The target is a bacterial YhcG N-terminal domain-containing protein.

Target sequence: MKLEIKKDIYEEIHELLSKARQNIISNINSTMTKTYFLIGKRIVEEEQNGNKRAEYGKNLIKILSKKLTKEFGKGFSETNLEQMRKFFKVYGRGCCKLMIFIINL

Starting minibinder sequence: SPDDERSDKFTMRIIIKLFDEYEKRSKNPEVRRLAKAYKREAERVKRRVKDLSEKEFREKVDEFADKLFELKRLAQ

The predicted pose of the binder on its target:
Amino acid sequence: MKLEIKKDIYEEIHELLSKARQNIISNINSTMTKTYFLIGKRIVEEEQNGNKRAEYGKNLIKILSKKLTKEFGKGFSETNLEQMRKFFKVYGRGCCKLMIFIINL
Amino acid sequence: SPDDERSDKFTMRIIIKLFDEYEKRSKNPEVRRLAKAYKREAERVKRRVKDLSEKEFREKVDEFADKLFELKRLAQ
């Protein structure tokens, strides 16, 4: 004789908790994607406004990387900040489809 | 150029991550299946970015953006 096995209460609660964890992680990832875009935007804007201070322009990303790493930890290396800057320069102006998707996450 | 290649790879990492989120989070099995396939396609493009002209790469990015909008609609 075989009994039909229904999902028990533990499995239902486990599924609820797992989905909640995944939703939280996904919201963090979507927020960080928007944030990287906006960081790049602010770097580009600052460079455009600071063109008469050559040393400031050369050192902007280095200074930001040190300060952001100290306060927020990993993820703000000079290489990562340069990539955020370049991402905005390529896709942040006009009506780029990828940028529209990211903004409306 | 090496700077352009690095920037194009960064763009593809963003796109791949977005498809990965749909693959892992969507309740819709069709969305999960499509997202997995689109992620693999994006990974292939990422490996070959240096072989693409600027115009060809921008066209690929637009195609991936269309696929992301498709997944968003289906995932509702």
């Amino acid at each position: 004789m075989k009994l039909e096995i229904k999902k028990d209460i533990y499995e239902e609660i486990h599924e609820l908790l797992s989905k909640a964890r995944q939703n939280i992680i996904s919201n963090i990832n979507s927020t960080m994607t928007k944030t990287y875009f906006l960081i790049g935007k602010r770097i580009v804007e600052e460079e455009q406004n600071g063109n008469k201070r050559a040393e400031y322009g050369k050192n902007l990303i280095k200074i930001l990387s040190k300060k952001l790493t100290k306060e927020f930890g990993k993820g703000f290396s000079e290489t990562n900040l340069e990539q955020m800057r370049k991402f905005f320069k390529v896709y942040g102006r006009g009506c780029c489809k990828l940028m529209i998707f990211i903004i409306n996450l | 150029s090496p700077d352009d290649e690095r920037s194009d790879k960064f763009t593809m990492r963003i796109i791949i991550k977005l498809f990965d989120e749909y693959e892992k989070r969507s309740k819709n099995p069709e969305v999960r299946r499509l997202a997995k396939a689109y992620k693999r396609e994006a990974e292939r493009v990422k490996r070959r970015v240096k072989d693409l002209s600027e115009k060809e790469f921008r066209e690929k990015v637009d195609e991936f953006a269309d696929k992301l909008f498709e997944l968003k609609r289906l995932a509702q």

All structures and outcomes described here are computed predictions, with no affinity measurements behind them.

The first variant carries S7F. In the starting design, which is the initial reference, Ser7 sits in binder helix 1 and touches target Lys86. The edit is predicted to boost binding. Phe7 keeps that contact and also reaches target Phe87, Val90 and Tyr91, so its ring probably covers a hydrophobic patch that serine is too small and polar to use. This variant becomes the reference, the best design so far, on which further edits are made.

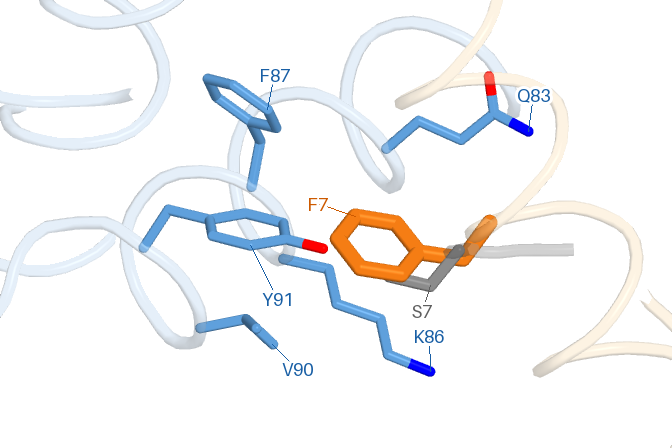
S7F beside target Gln83, Lys86, Phe87, Val90 and Tyr91, with the old side chain in gray, the new one in orange and target residues in blue. These views use one predicted model apiece and draw its polar contacts as dashes; some don't hold up in repeat predictions, and the text doesn't count them.

E21D shortens an acidic side chain farther along helix 1, where Glu21 of the reference rests against target Ser30. Predicted affinity increases. Asp21 lies against target Ser26 and hydrogen-bonds to target Asn29, which also gains a contact with binder Lys17. Since the charge is unchanged, the likely benefit is geometric: a shorter, less flexible side chain may place its carboxylate better among these polar groups. E21D is carried forward.

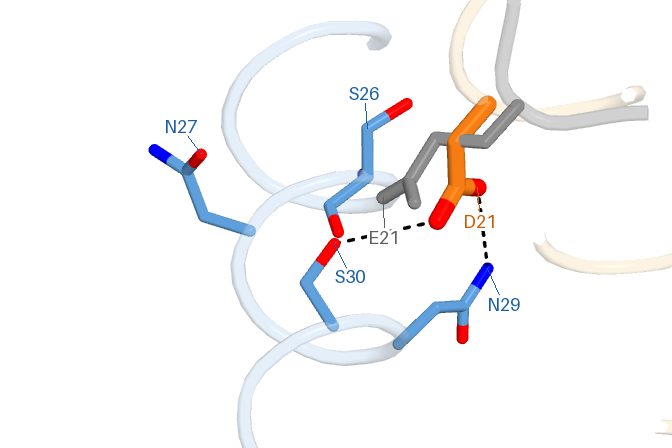
E21D with target Ser26, Asn27, Asn29 and Ser30.

In helix 3, L68Y replaces a leucine that contacts target Phe101. Computed binding goes down sharply. The variant cannot be placed on the target with confidence, so there are no reliable new contacts to interpret. One possibility is that the larger, rigid ring and its hydroxyl do not fit the space that leucine occupies. The reference keeps Leu68.

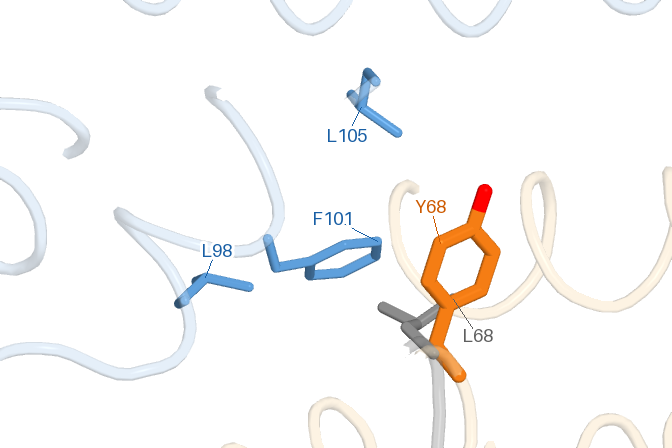
L68Y with target Leu98, Phe101 and Leu105.

F10W enlarges an aromatic residue in helix 1, where Phe10 lies against target Gln83 and Phe87. The variant outperforms the reference in silico. Trp10 retains both contacts, adds target Met84 and forms a hydrogen bond to target Asn80. The indole probably suits this mixed surface because it offers both a broad face and an NH donor, which phenylalanine lacks. Nearby contacts shift too: binder Thr11 and Ile14 leave target Phe87, Ile14 meets target Thr33 and Tyr36, and binder Leu18 also reaches Thr33. Trp10 joins the reference.

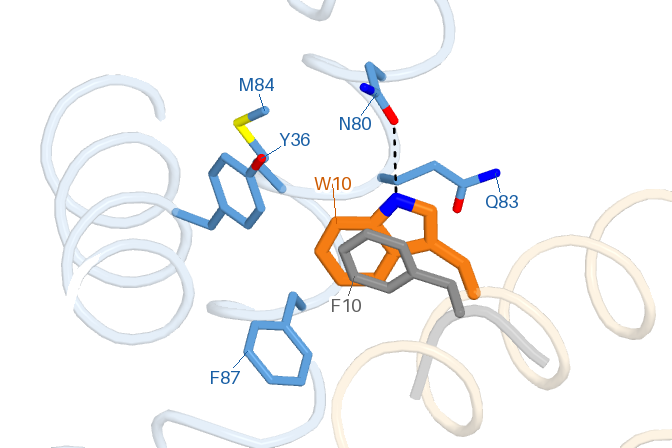
F10W among target Tyr36, Asn80, Gln83, Met84 and Phe87.

I14Q puts a polar amide in place of the helix 1 isoleucine that now touches target Thr33 and Tyr36. Predicted affinity is about the same. Gln14 gives up that packing and hydrogen-bonds to Thr33 instead. The gain and loss may roughly cancel, since a polar group must shed bound water to make a hydrogen bond at an interface. Ile14 stays.

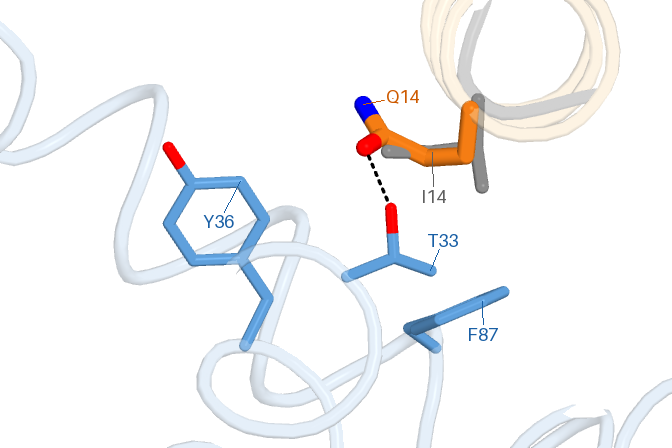
I14Q with target Thr33, Tyr36 and Phe87.

Near the start of helix 1, D3I replaces an aspartate that only grazes target Lys86. Computed binding is essentially unchanged. Ile3 makes no lasting contact with the target, which suggests that extra hydrophobic surface offers little when there is nothing to bury it against. The edit is not kept.

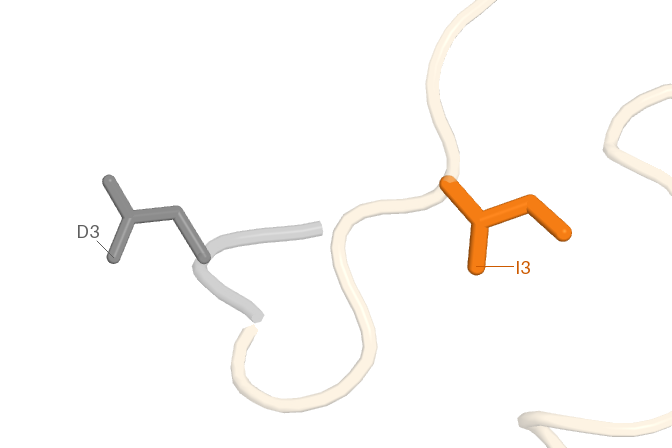
D3I, with the old binder laid onto the new pose and no target residue close enough to draw.

K17G/R25N changes two basic residues in helix 1. Binder Lys17 leans on target Asn29 and makes a backbone hydrogen bond to it, while binder Arg25 touches target Ser26. The variant is a better predicted binder. Gly17 keeps the backbone bond without the side-chain packing, Asn25 still touches Ser26, and binder Asp21 gains a hydrogen bond to the backbone of Asn29. Removing long, charged side chains may let this stretch settle against the target, but neither edit can be credited alone. Both pass into the reference.

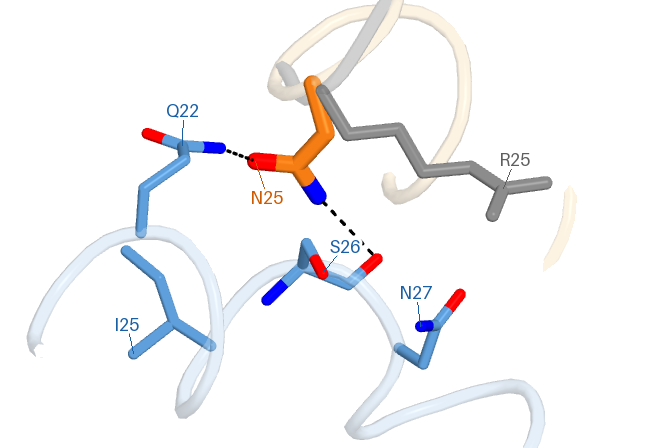
R25N with target Gln22, Ile25, Ser26 and Asn27.

P29A alters binder helix 2, at a proline with no persistent target contact. Predicted affinity holds level. Ala29 also stays clear of the target, and any change in backbone flexibility apparently matters little to the interface. The binder keeps Pro29.

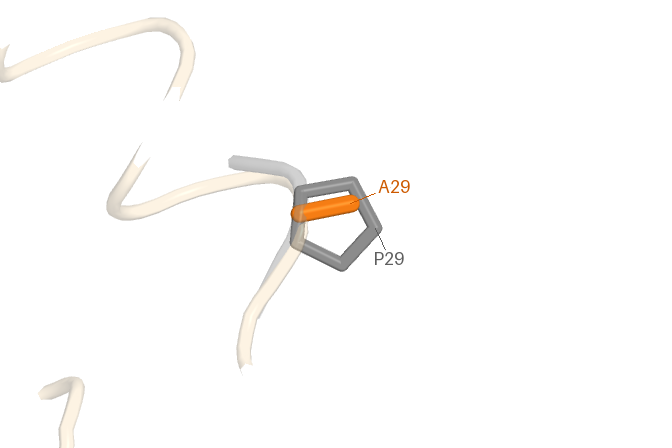
P29A, with no target residue near enough to be shown.

K72Q removes a charge from helix 3, where Lys72 lies along target Phe101 and hydrogen-bonds to the backbone of target Asn104. The variant performs on a par with the reference in silico. Gln72 preserves the Phe101 contact but loses the hydrogen bond, suggesting that this bond contributes little overall. Lys72 is retained.

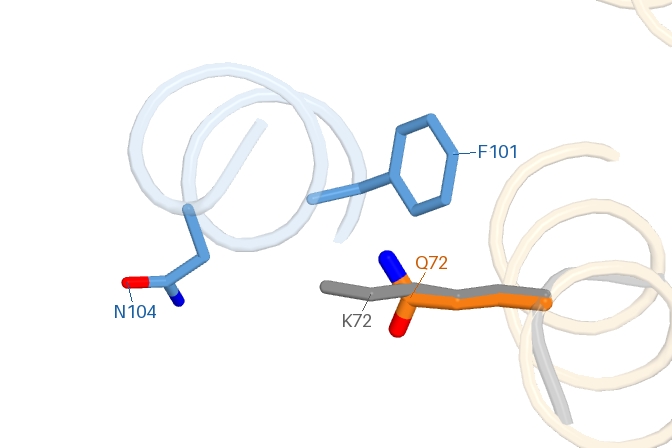
K72Q beside target Phe101 and Asn104.

F7S puts serine at the helix 1 position where Phe7 now contacts target Gln83, Lys86, Phe87, Val90 and Tyr91. Predicted affinity decreases. Ser7 reaches only Lys86, and new contacts from binder Arg6 to target Gln83 and from binder Thr11 to target Phe87 do not make up the difference. The reversal supports the idea that covering this patch still matters after the intervening edits. Phe7 remains.

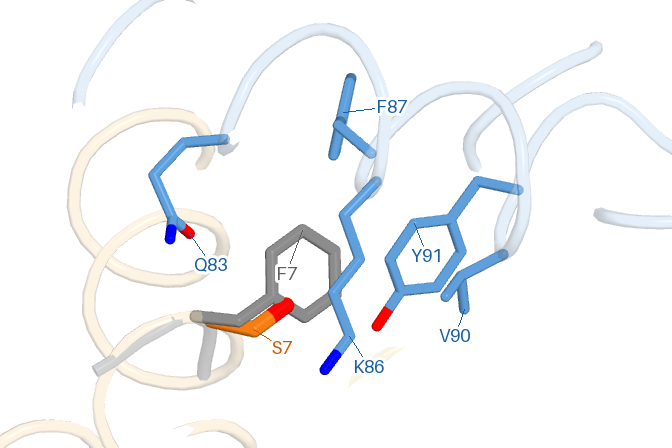
F7S with target Gln83, Lys86, Phe87, Val90 and Tyr91.

F7Y adds a hydroxyl to the same binder ring, which spans the target patch around Phe87, Val90 and Tyr91. The edit is predicted to diminish binding greatly. Tyr7 touches only target Lys86. In addition, binder Trp10 loses its hydrogen bond to target Asn80, and binder Arg58 loses contact with target Tyr91. The site may have neither room nor a partner for the hydroxyl, so that tyrosine disturbs the surrounding interface where serine merely leaves a gap. The reference again keeps Phe7.

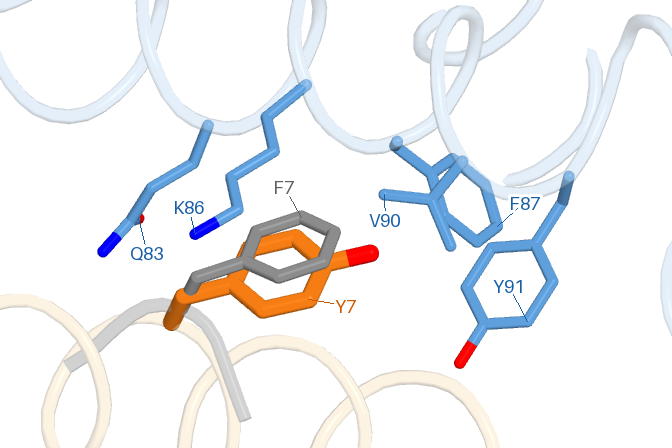
F7Y with target Gln83, Lys86, Phe87, Val90 and Tyr91.

E41Q neutralizes a helix 2 glutamate that has no regular partner on the target. Computed binding stays about where it was. Gln41 finds no partner either, so this charge probably lies too far from the interface to matter. The reference is unchanged.

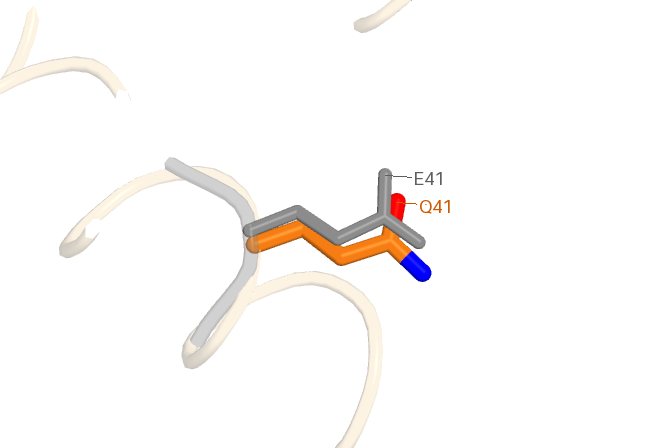
E41Q, with no target residue within drawing distance.

Back in helix 1, L18N replaces a leucine that touches target Ser30, Thr33 and Phe101. Predicted affinity shows no clear change. Asn18 hydrogen-bonds to Thr33, while contacts from binder Ile15 to target Leu98 and from binder Tyr22 to target Phe101 disappear. The polar bond may offset some lost packing, though the contacts do not fully explain this tolerance. Leu18 is kept.

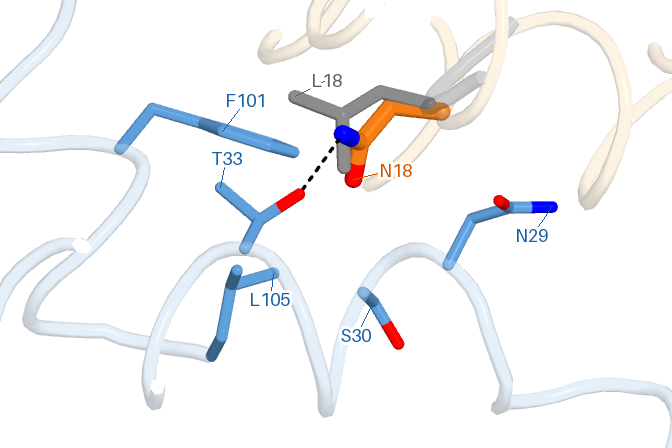
L18N among target Asn29, Ser30, Thr33, Phe101 and Leu105.

D66E lengthens a helix 3 aspartate that sits against target Lys97 and forms a salt bridge with it. The variant is a comparable predicted binder. Glu66 makes the same interactions, probably because the flexible lysine can meet a carboxylate at either distance. Asp66 stays in the reference.

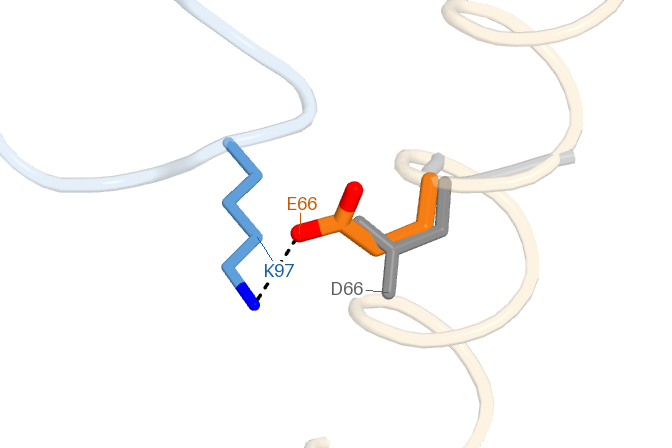
D66E next to target Lys97.

G17A/R58W edits helices 1 and 3 together. Binder Gly17 has a backbone hydrogen bond to target Asn29, and binder Arg58 touches target Tyr91 while lying near the like charge of target Arg93. The variant underperforms in silico by a wide margin. Ala17 keeps the bond and adds packing with Asn29, and Trp58 contacts target Val90 and Tyr91. However, binder Phe7 loses target Gln83, and binder Asp62 loses target Lys97. Added bulk at either site may shift the binder enough to outweigh any relief from charge repulsion, but the two effects cannot be separated. Neither edit is kept.

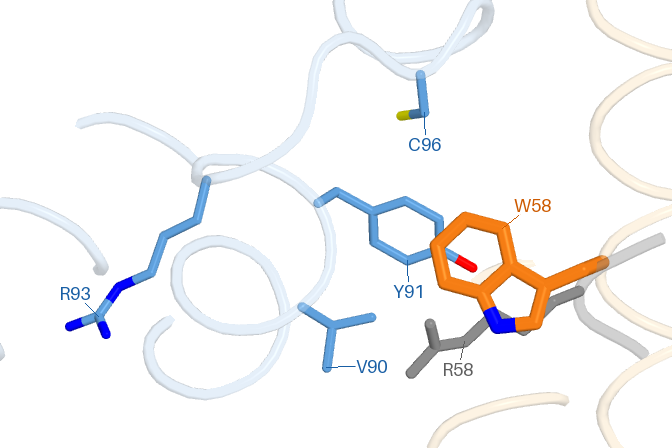
R58W with target Val90, Tyr91, Arg93 and Cys96.

F57E introduces a charge in helix 3, at a phenylalanine in only marginal contact with target Tyr91. Computed binding goes down. Glu57 is just as peripheral. Elsewhere, binder Asp4 loses its salt bridge to target Lys86, while binder Glu5 gains a backbone hydrogen bond to target Gln83 and binder Arg58 meets target Val90. The effect seems indirect, perhaps because Phe57 helps hold the binder's helices in position. The edit is dropped.

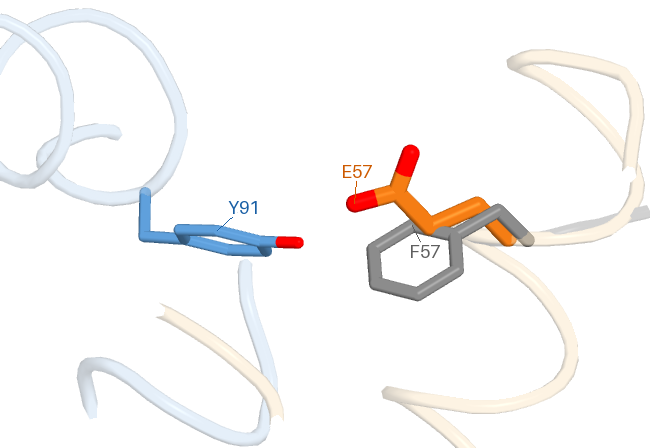
F57E near target Tyr91.

The best design overall carries S7F/F10W/K17G/E21D/R25N. It is a far better predicted binder than the starting design, and its interface is modelled with confidence.

Final sequence: SPDDERFDKWTMRIIIGLFDDYEKNSKNPEVRRLAKAYKREAERVKRRVKDLSEKEFREKVDEFADKLFELKRLAQ

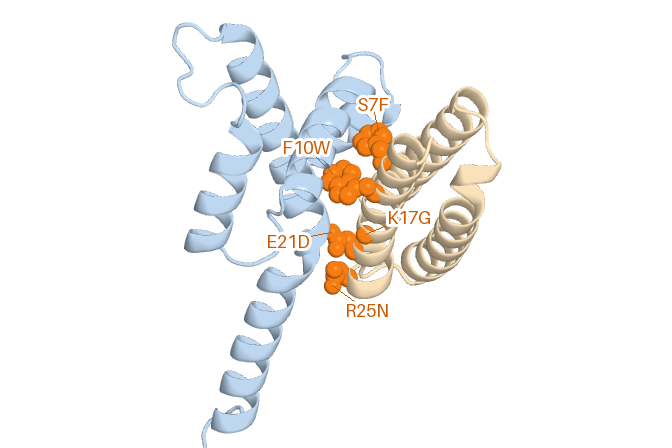
The whole final complex, with the target in pale blue, the binder in pale orange and the side chains that differ from the start as orange spheres.

Against this target, the predictions favor two closely fitted aromatic residues on binder helix 1. Position 7 does best with phenylalanine, among the residues tried, over target Phe87, Val90 and Tyr91. Position 10 favors tryptophan, which combines packing on target Met84 and Phe87 with a hydrogen bond to target Asn80. Farther along, the polar target stretch from Ser26 to Ser30 favors shorter binder side chains: aspartate at 21, and glycine at 17 together with asparagine at 25. Between these regions, binder Ile14 and Leu18 each tolerate an amide that bonds to target Thr33, with no predicted gain.

Helix 3 supplies a largely hydrophobic surface, with binder Val61, Ala65, Leu68 and Phe69 covering target Tyr91, Leu98, Ile100 and Phe101, and either acidic residue at binder position 66 pairs with target Lys97. The predictions argue against serine or tyrosine at binder position 7, tyrosine at 68, glutamate at 57, and alanine at 17 combined with tryptophan at 58. Edits at binder positions 3, 29 and 41, which have little or no target contact, make no clear difference. Overall, predicted binding benefits from side chains that match the size and polarity of their own patch while leaving the rest of the interface well seated.